The target is a SigE family RNA polymerase sigma factor from Micromonosporaceae. Its site is a mostly helical surface of aliphatic, aromatic and charged side chains, with adjoining loops.

Target sequence: MTFEEYVHARGAALVRFARLLTGDDHRADDLVQEVLAKAYVRWRRISSADRPDVYVRRMLVNGNTSWWRRRSNRELSVAEVADRPSGADLGTNASERDFMWRLVTRLPPRQRAVLVLRYYEDLDDATIAEILDCSPVTVRTTALRALAILRDRYRAFEPIMGGNRD

Starting nanobody (VHH): QVQLQESGGGLVQAGGSLRLSCAASGSSLSNYGMGWYRQAPGKQRELLASINVFGVTKYADSVKDRFTISRDNAKNTVYLQINSLKPEDTAVYYCNSKSLLSLPGEGGYWGQGTQVTVSS

This is the structural model for those sequences.
Amino acid sequence: MTFEEYVHARGAALVRFARLLTGDDHRADDLVQEVLAKAYVRWRRISSADRPDVYVRRMLVNGNTSWWRRRSNRELSVAEVADRPSGADLGTNASERDFMWRLVTRLPPRQRAVLVLRYYEDLDDATIAEILDCSPVTVRTTALRALAILRDRYRAFEPIMGGNRD
Amino acid sequence: QVQLQESGGGLVQAGGSLRLSCAASGSSLSNYGMGWYRQAPGKQRELLASINVFGVTKYADSVKDRFTISRDNAKNTVYLQINSLKPEDTAVYYCNSKSLLSLPGEGGYWGQGTQVTVSS
């Protein structure tokens, strides 16, 4: 598979993954562009691997983590923001999905990556472990911690989320 | 991935009760939202009850006083208790799992269904 064929076949999926991973369309586009430029230079090595799409997804995950490290260094004294969904989109399945996505985007990068790979990409934990360079046990425990955080945040926002309780 | 098997259906008299089971294999149900649906002949599949990954339940208005969804994570099984059954409850009952971050139009995993027949 040539690089151009790969980008044609996988490009849209990589952009969707990056948007879910970063939580920001502009950052996602920049991340994908950077990763594809690096993948182009190394395409012979990547395409000869057993699973080239695992390598490219690992590059996206690593790139997103590096971005958060650089931003964290610039914003050392920023108080955590109790970011509250304002509830403008009332009463639809799309609204609930958007609310859940907003909760996920506020997770630490590693936890967010695990949830996105498991629940959006529908990958098994062995494949996620390969992408994240860890064990399947670590993937499972990271997911459990992420889900516990989401559960606590979901309960905290439930009374203001959309009147279903009223 | 996730494989779902419904059981517990059958023939029952009006006013009776059944407990439907949805056993999962291949992955833990605690990682998925779950729903129970039914489809009568010639009708579209309708959502009856759901339980999300956080344990929050929702019910269709038509069944909220008679049906109860529950989950047993130790047995990797979701249940639907269906009480005060009526002939119009006759249908094939399905369980479905949905990922936390499913896109619109992505259906998740479905079981094969279990028949419930309510005689008058």

All structures and binding outcomes here are computed rather than measured. Numbering runs sequentially along each chain, without an antibody scheme. Each trial changes the template, the best binder so far.

How would binding shift if the binder took on Y32->H + F54->D + P104->L, one change in each CDR? The starting template has no reliable pose, so its contacts are unknown. Predicted binding weakens. The variant cannot be placed reliably either, leaving the loss unexplained.

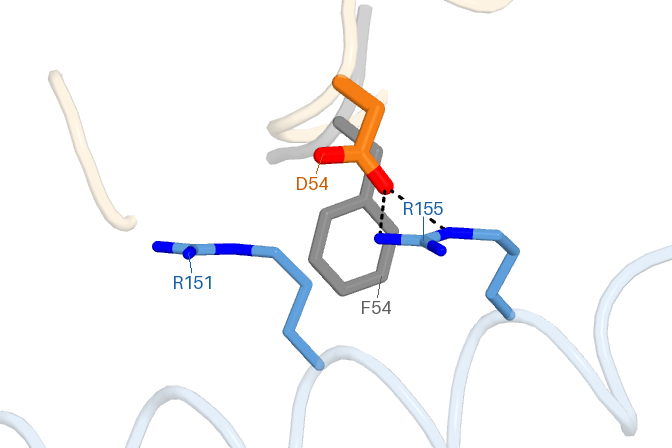
F54->D near target R151 and R155, with the old binder laid onto the new pose (old side chain gray, new orange, target blue). The close-ups each come from a single predicted structure, whose polar contacts are dashed; the discussion ignores those that don't recur across predictions.

What would you expect from N31->Q + L100->Y, which enlarge a CDR1 and a CDR3 residue with no known partners? Expect weaker binding. The pose remains uncertain and offers no explanation.

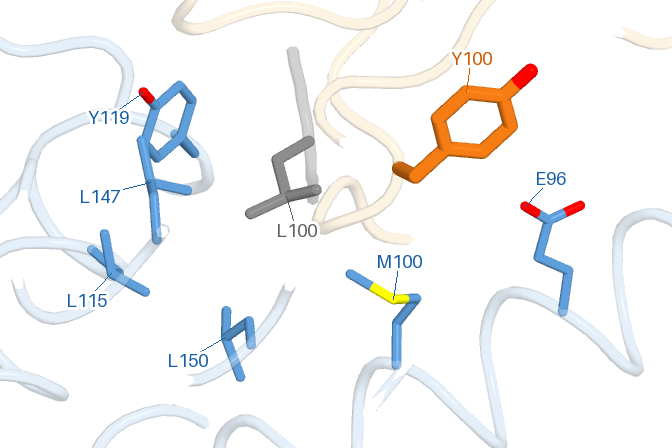
L100->Y with target M100, Y119 and L150.

Does S50->Y + V56->I + L101->V, at two CDR2 positions and one in CDR3, all without known contacts, lose or gain affinity? It gains predicted affinity and becomes the template. A credible pose emerges: binder Y50 lies against target E96, I56 against target Y154 and R155, and V101 among target L20, L115, V116, Y119 and Y120. Better hydrophobic fit probably helps, though no single change can be credited.

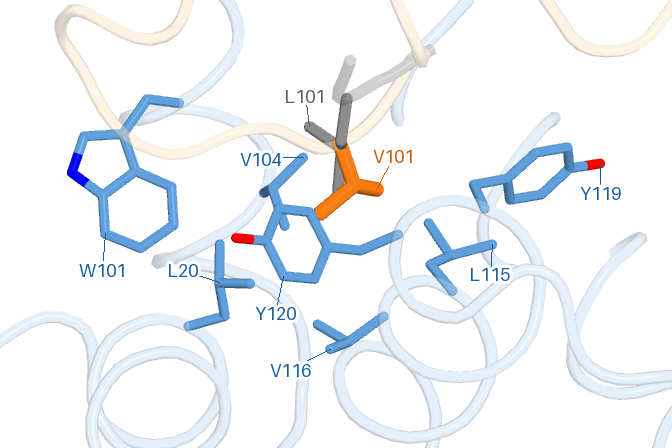
L101->V with target L20, L115, V116, Y119 and Y120.

How would binding respond to Y50->F + L103->G? Binder Y50 touches target E96, while L103 in CDR3 rests on target R16, R19, L20 and W101. It would likely weaken greatly. No dependable pose remains, perhaps because glycine removes the leucine's packing, although the lost tyrosine hydroxyl may also matter.

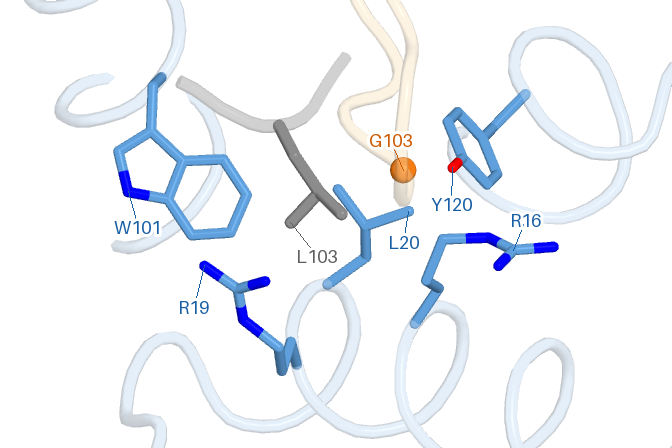
L103->G laid onto the earlier pose, with target R16, R19, L20 and W101.

What should follow from N31->D + L100->I, where binder N31 touches target Y119 and L100 meets target M100, Y119 and L150? Expect weaker binding. D31 keeps its contact, but I100 no longer reaches target L150. Branching nearer the backbone may suit this hydrophobic patch less well.

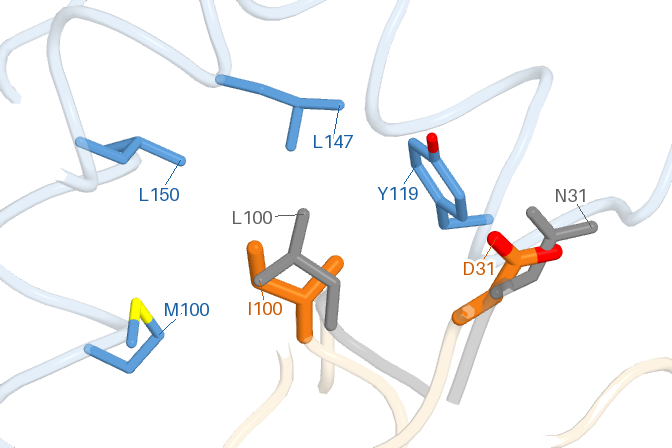
L100->I and N31->D with target M100, Y119 and L150.

Does affinity rise or fall with L100->W + L103->V + G107->P in CDR3? Both leucines pack as described, while G107 grazes target R97. Predicted affinity falls sharply, and the pose becomes uncertain. Tryptophan's bulk, valine's shorter reach or proline's rigidity could each contribute.

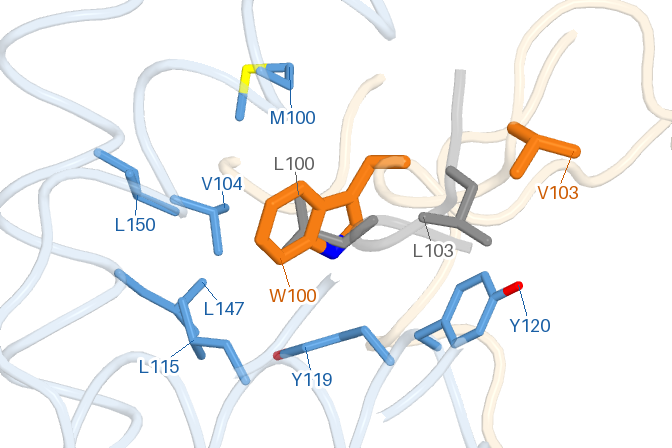
L100->W and L103->V with target M100, L115, Y119 and Y120.

How would binding shift with K58->V + S99->L + L100->S? Binder K58 in CDR2 touches target L90, S99 hydrogen-bonds to the backbone of target Y119, and L100 occupies its hydrophobic patch. It would likely become much weaker. The binder has no clear placement, plausibly in part because small, polar serine cannot replace leucine's packing.

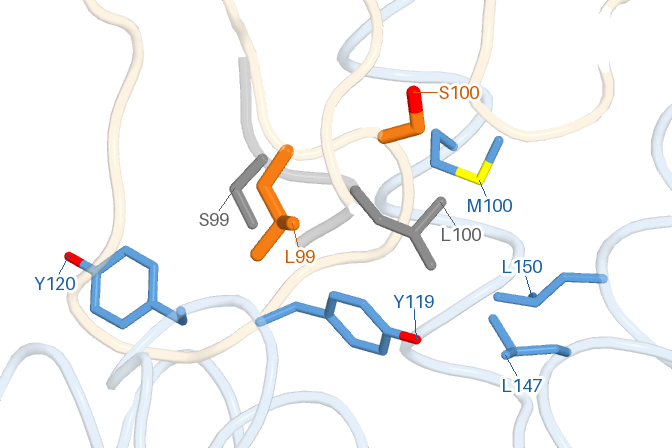
L100->S and S99->L laid onto the earlier pose, with target M100, Y119 and L150.

What would you expect from L100->F + S102->I, replacing that same leucine and a CDR3 serine that brushes target L20, W101 and Y120? Expect far weaker binding, with no trustworthy pose. Tyrosine, tryptophan and phenylalanine at binder position 100 all accompany losses, suggesting that rings fit poorly, though none is tested alone.

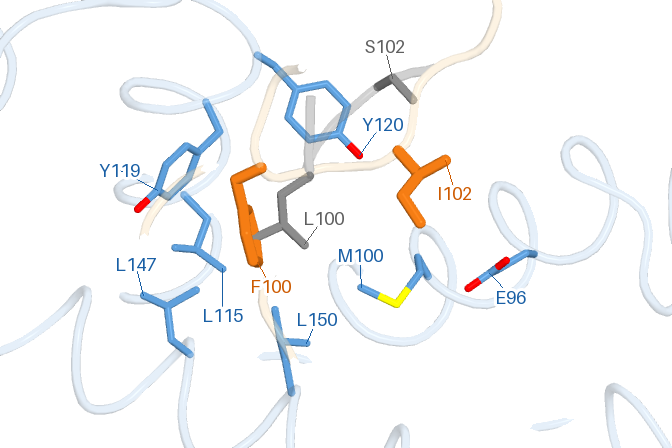
L100->F and S102->I with target M100, Y119, Y120 and L150.

Is affinity lost or gained with Y32->R + L103->V + P104->F? Binder Y32 has no steady partner, P104 touches target W101, and L103 meets target R16, R19, L20 and W101. Predicted affinity drops steeply, and the pose is unresolved. Disturbed CDR3 packing is a possible cause.

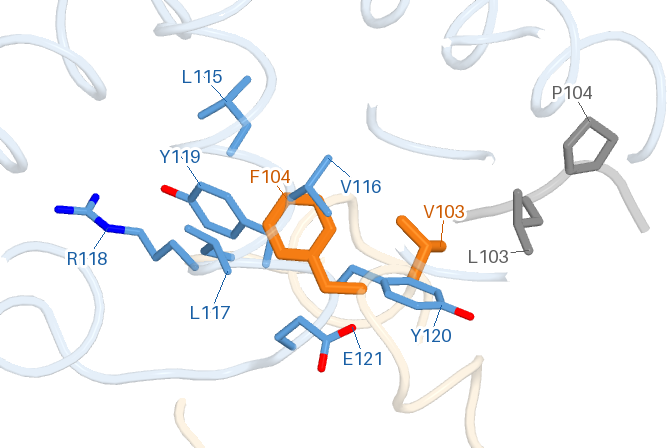
L103->V and P104->F laid onto the earlier pose, with target L115 through E121.

How would binding respond to Y50->S + I56->V + L103->G? This restores the starting residues where CDR2 touches target E96, Y154 and R155, and removes the side chain beside target L20. It would probably weaken greatly. No reliable pose is found, perhaps because both loops give up packing surface.

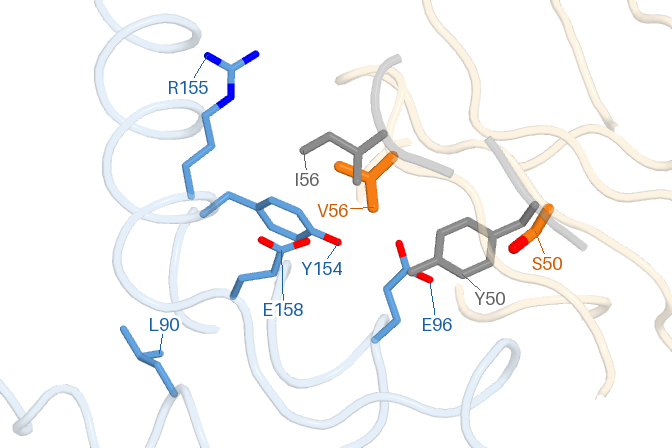
I56->V and Y50->S with target E96, Y154 and R155.

What should follow from K98->E + S99->R in CDR3? Binder K98 lies against target R97, and S99 bonds to the backbone of target Y119. Expect stronger binding, making this the template. E98 forms a salt bridge with target R97, while R99 forms one with target D122 and hydrogen-bonds to the backbones of target Y119 and Y120. Elsewhere, binder K58 pairs with target E96, and V101 leaves target Y119. Replacing repulsion with complementary charges probably helps.

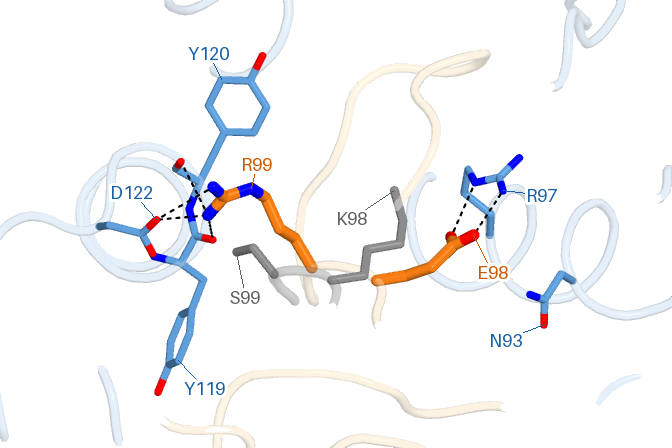
S99->R and K98->E with target R97, Y119, Y120 and D122.

Does N31->R + V101->L + E106->K lose or gain affinity? Binder N31 touches target Y119, V101 nestles among target L20, V104, L115, V116 and Y120, and E106 in CDR3 hydrogen-bonds to target Y120. The predicted loss is large. In a shifted pose, R31 pairs with target D125 but approaches the like-charged target R118. L101 trades target L20 for W101, and K106 has no steady partner. Repulsion and lost CDR3 contacts may outweigh the new salt bridge.

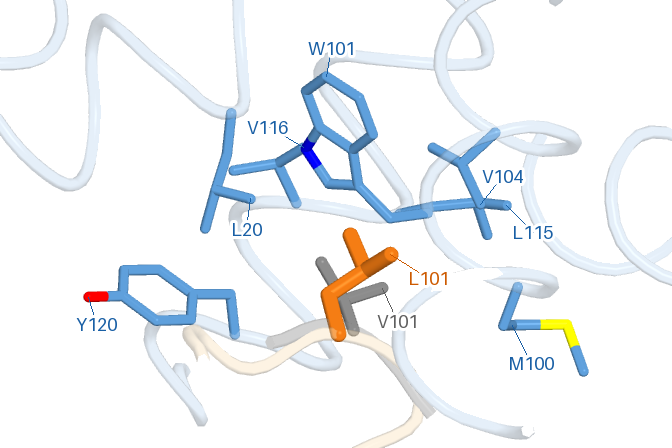
V101->L with target L20, W101, V104 and L115.

How would binding shift with N52->V + L100->M + S102->L? Binder N52 in CDR2 grazes target E96 and Y154, L100 now touches target M100 and Y119, and S102 brushes target L20, R97, W101 and Y120. It would probably strengthen, and all three changes are carried forward. The pose adjusts: V52 meets target Y154, L102 meets target R97, and the new methionine reaches target M100, L115, Y119 and L150. Binder Y50 also gains a hydrogen bond to target Y154, though K58 loses its salt bridge. A flexible, unbranched chain may suit the patch, while the other changes turn glancing contacts into packing.

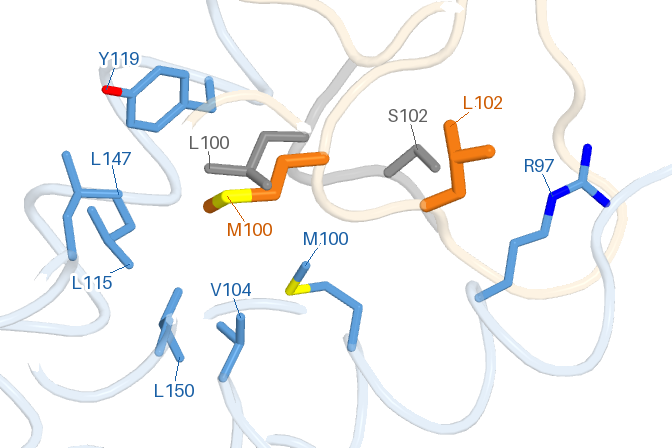
L100->M and S102->L with target R97, M100, L115, Y119 and L150.

What would you expect from Y50->S + V52->F + R99->H? Binder Y50 touches target N93, E96, Y154, P159 and M161, V52 meets target Y154, and R99 bonds to the backbone of target Y120. Expect much weaker binding. As the pose moves, F52 and H99 still touch those partners, but S50 has no steady contact, and binder K58 loses its backbone bonds to target R155 and F157. Losing the tyrosine's broad packing is a likely contributor.

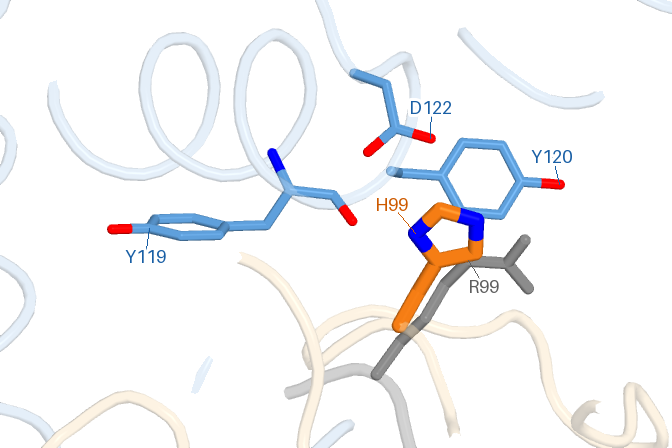
R99->H with target Y119, Y120 and D122.

Does affinity rise or fall with F54->E + L102->F? Binder F54 in CDR2 lies against target M100, L150, R151 and Y154, and L102 against target R97. Predicted affinity falls sharply. The pose shifts, and although F102 still touches target R97, E54 retains only its backbone hydrogen bond to target R151. This surface seems to favor a hydrophobic ring over a charge, despite the nearby arginine.

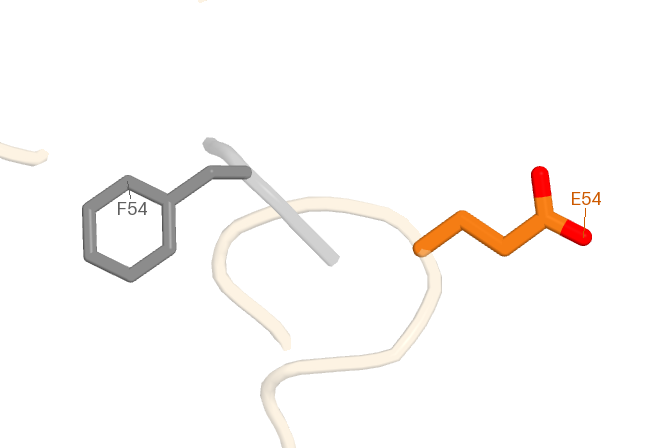
F54->E, with the old binder laid onto the new pose.

The best design carries S50->Y + N52->V + V56->I + K98->E + S99->R + L100->M + L101->V + S102->L. It is predicted to bind far better than the start, through a confidently modelled interface.

Final sequence: QVQLQESGGGLVQAGGSLRLSCAASGSSLSNYGMGWYRQAPGKQRELLAYIVVFGITKYADSVKDRFTISRDNAKNTVYLQINSLKPEDTAVYYCNSERMVLLPGEGGYWGQGTQVTVSS

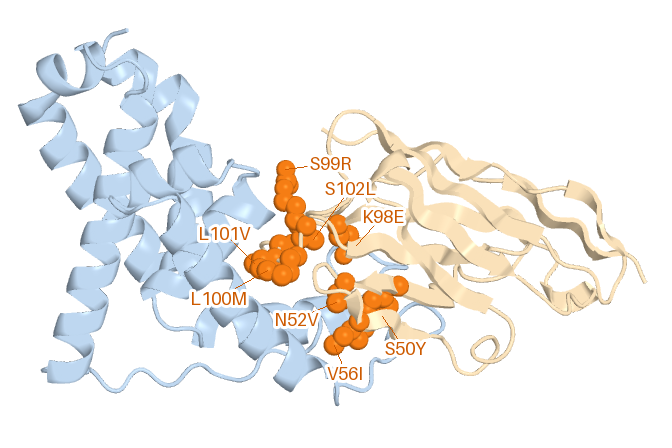
The final complex, with the target pale blue, the binder pale orange and side chains that differ from the start as orange spheres.

The predictions favor two largely hydrophobic contact regions. In CDR2, aromatic Y50 and F54 and aliphatic V52 and I56 surround target Y154, while K58 bonds to the target backbone. In CDR3, they favor flexible methionine at 100 against target Y119 and L150, compact valine at 101 against target L20 and V104, and leucines at 102 and 103 against target arginines. Polar support comes from binder E98 opposite target R97, and from R99 and E106 bonding to target Y120.

Because changes come in groups, these individual preferences remain inferences. With that caution, the predictions argue against shrinking binder Y50 or L103, putting a charge at 31 or 54, reversing the charge at 106, or placing a ring, isoleucine or serine at 100.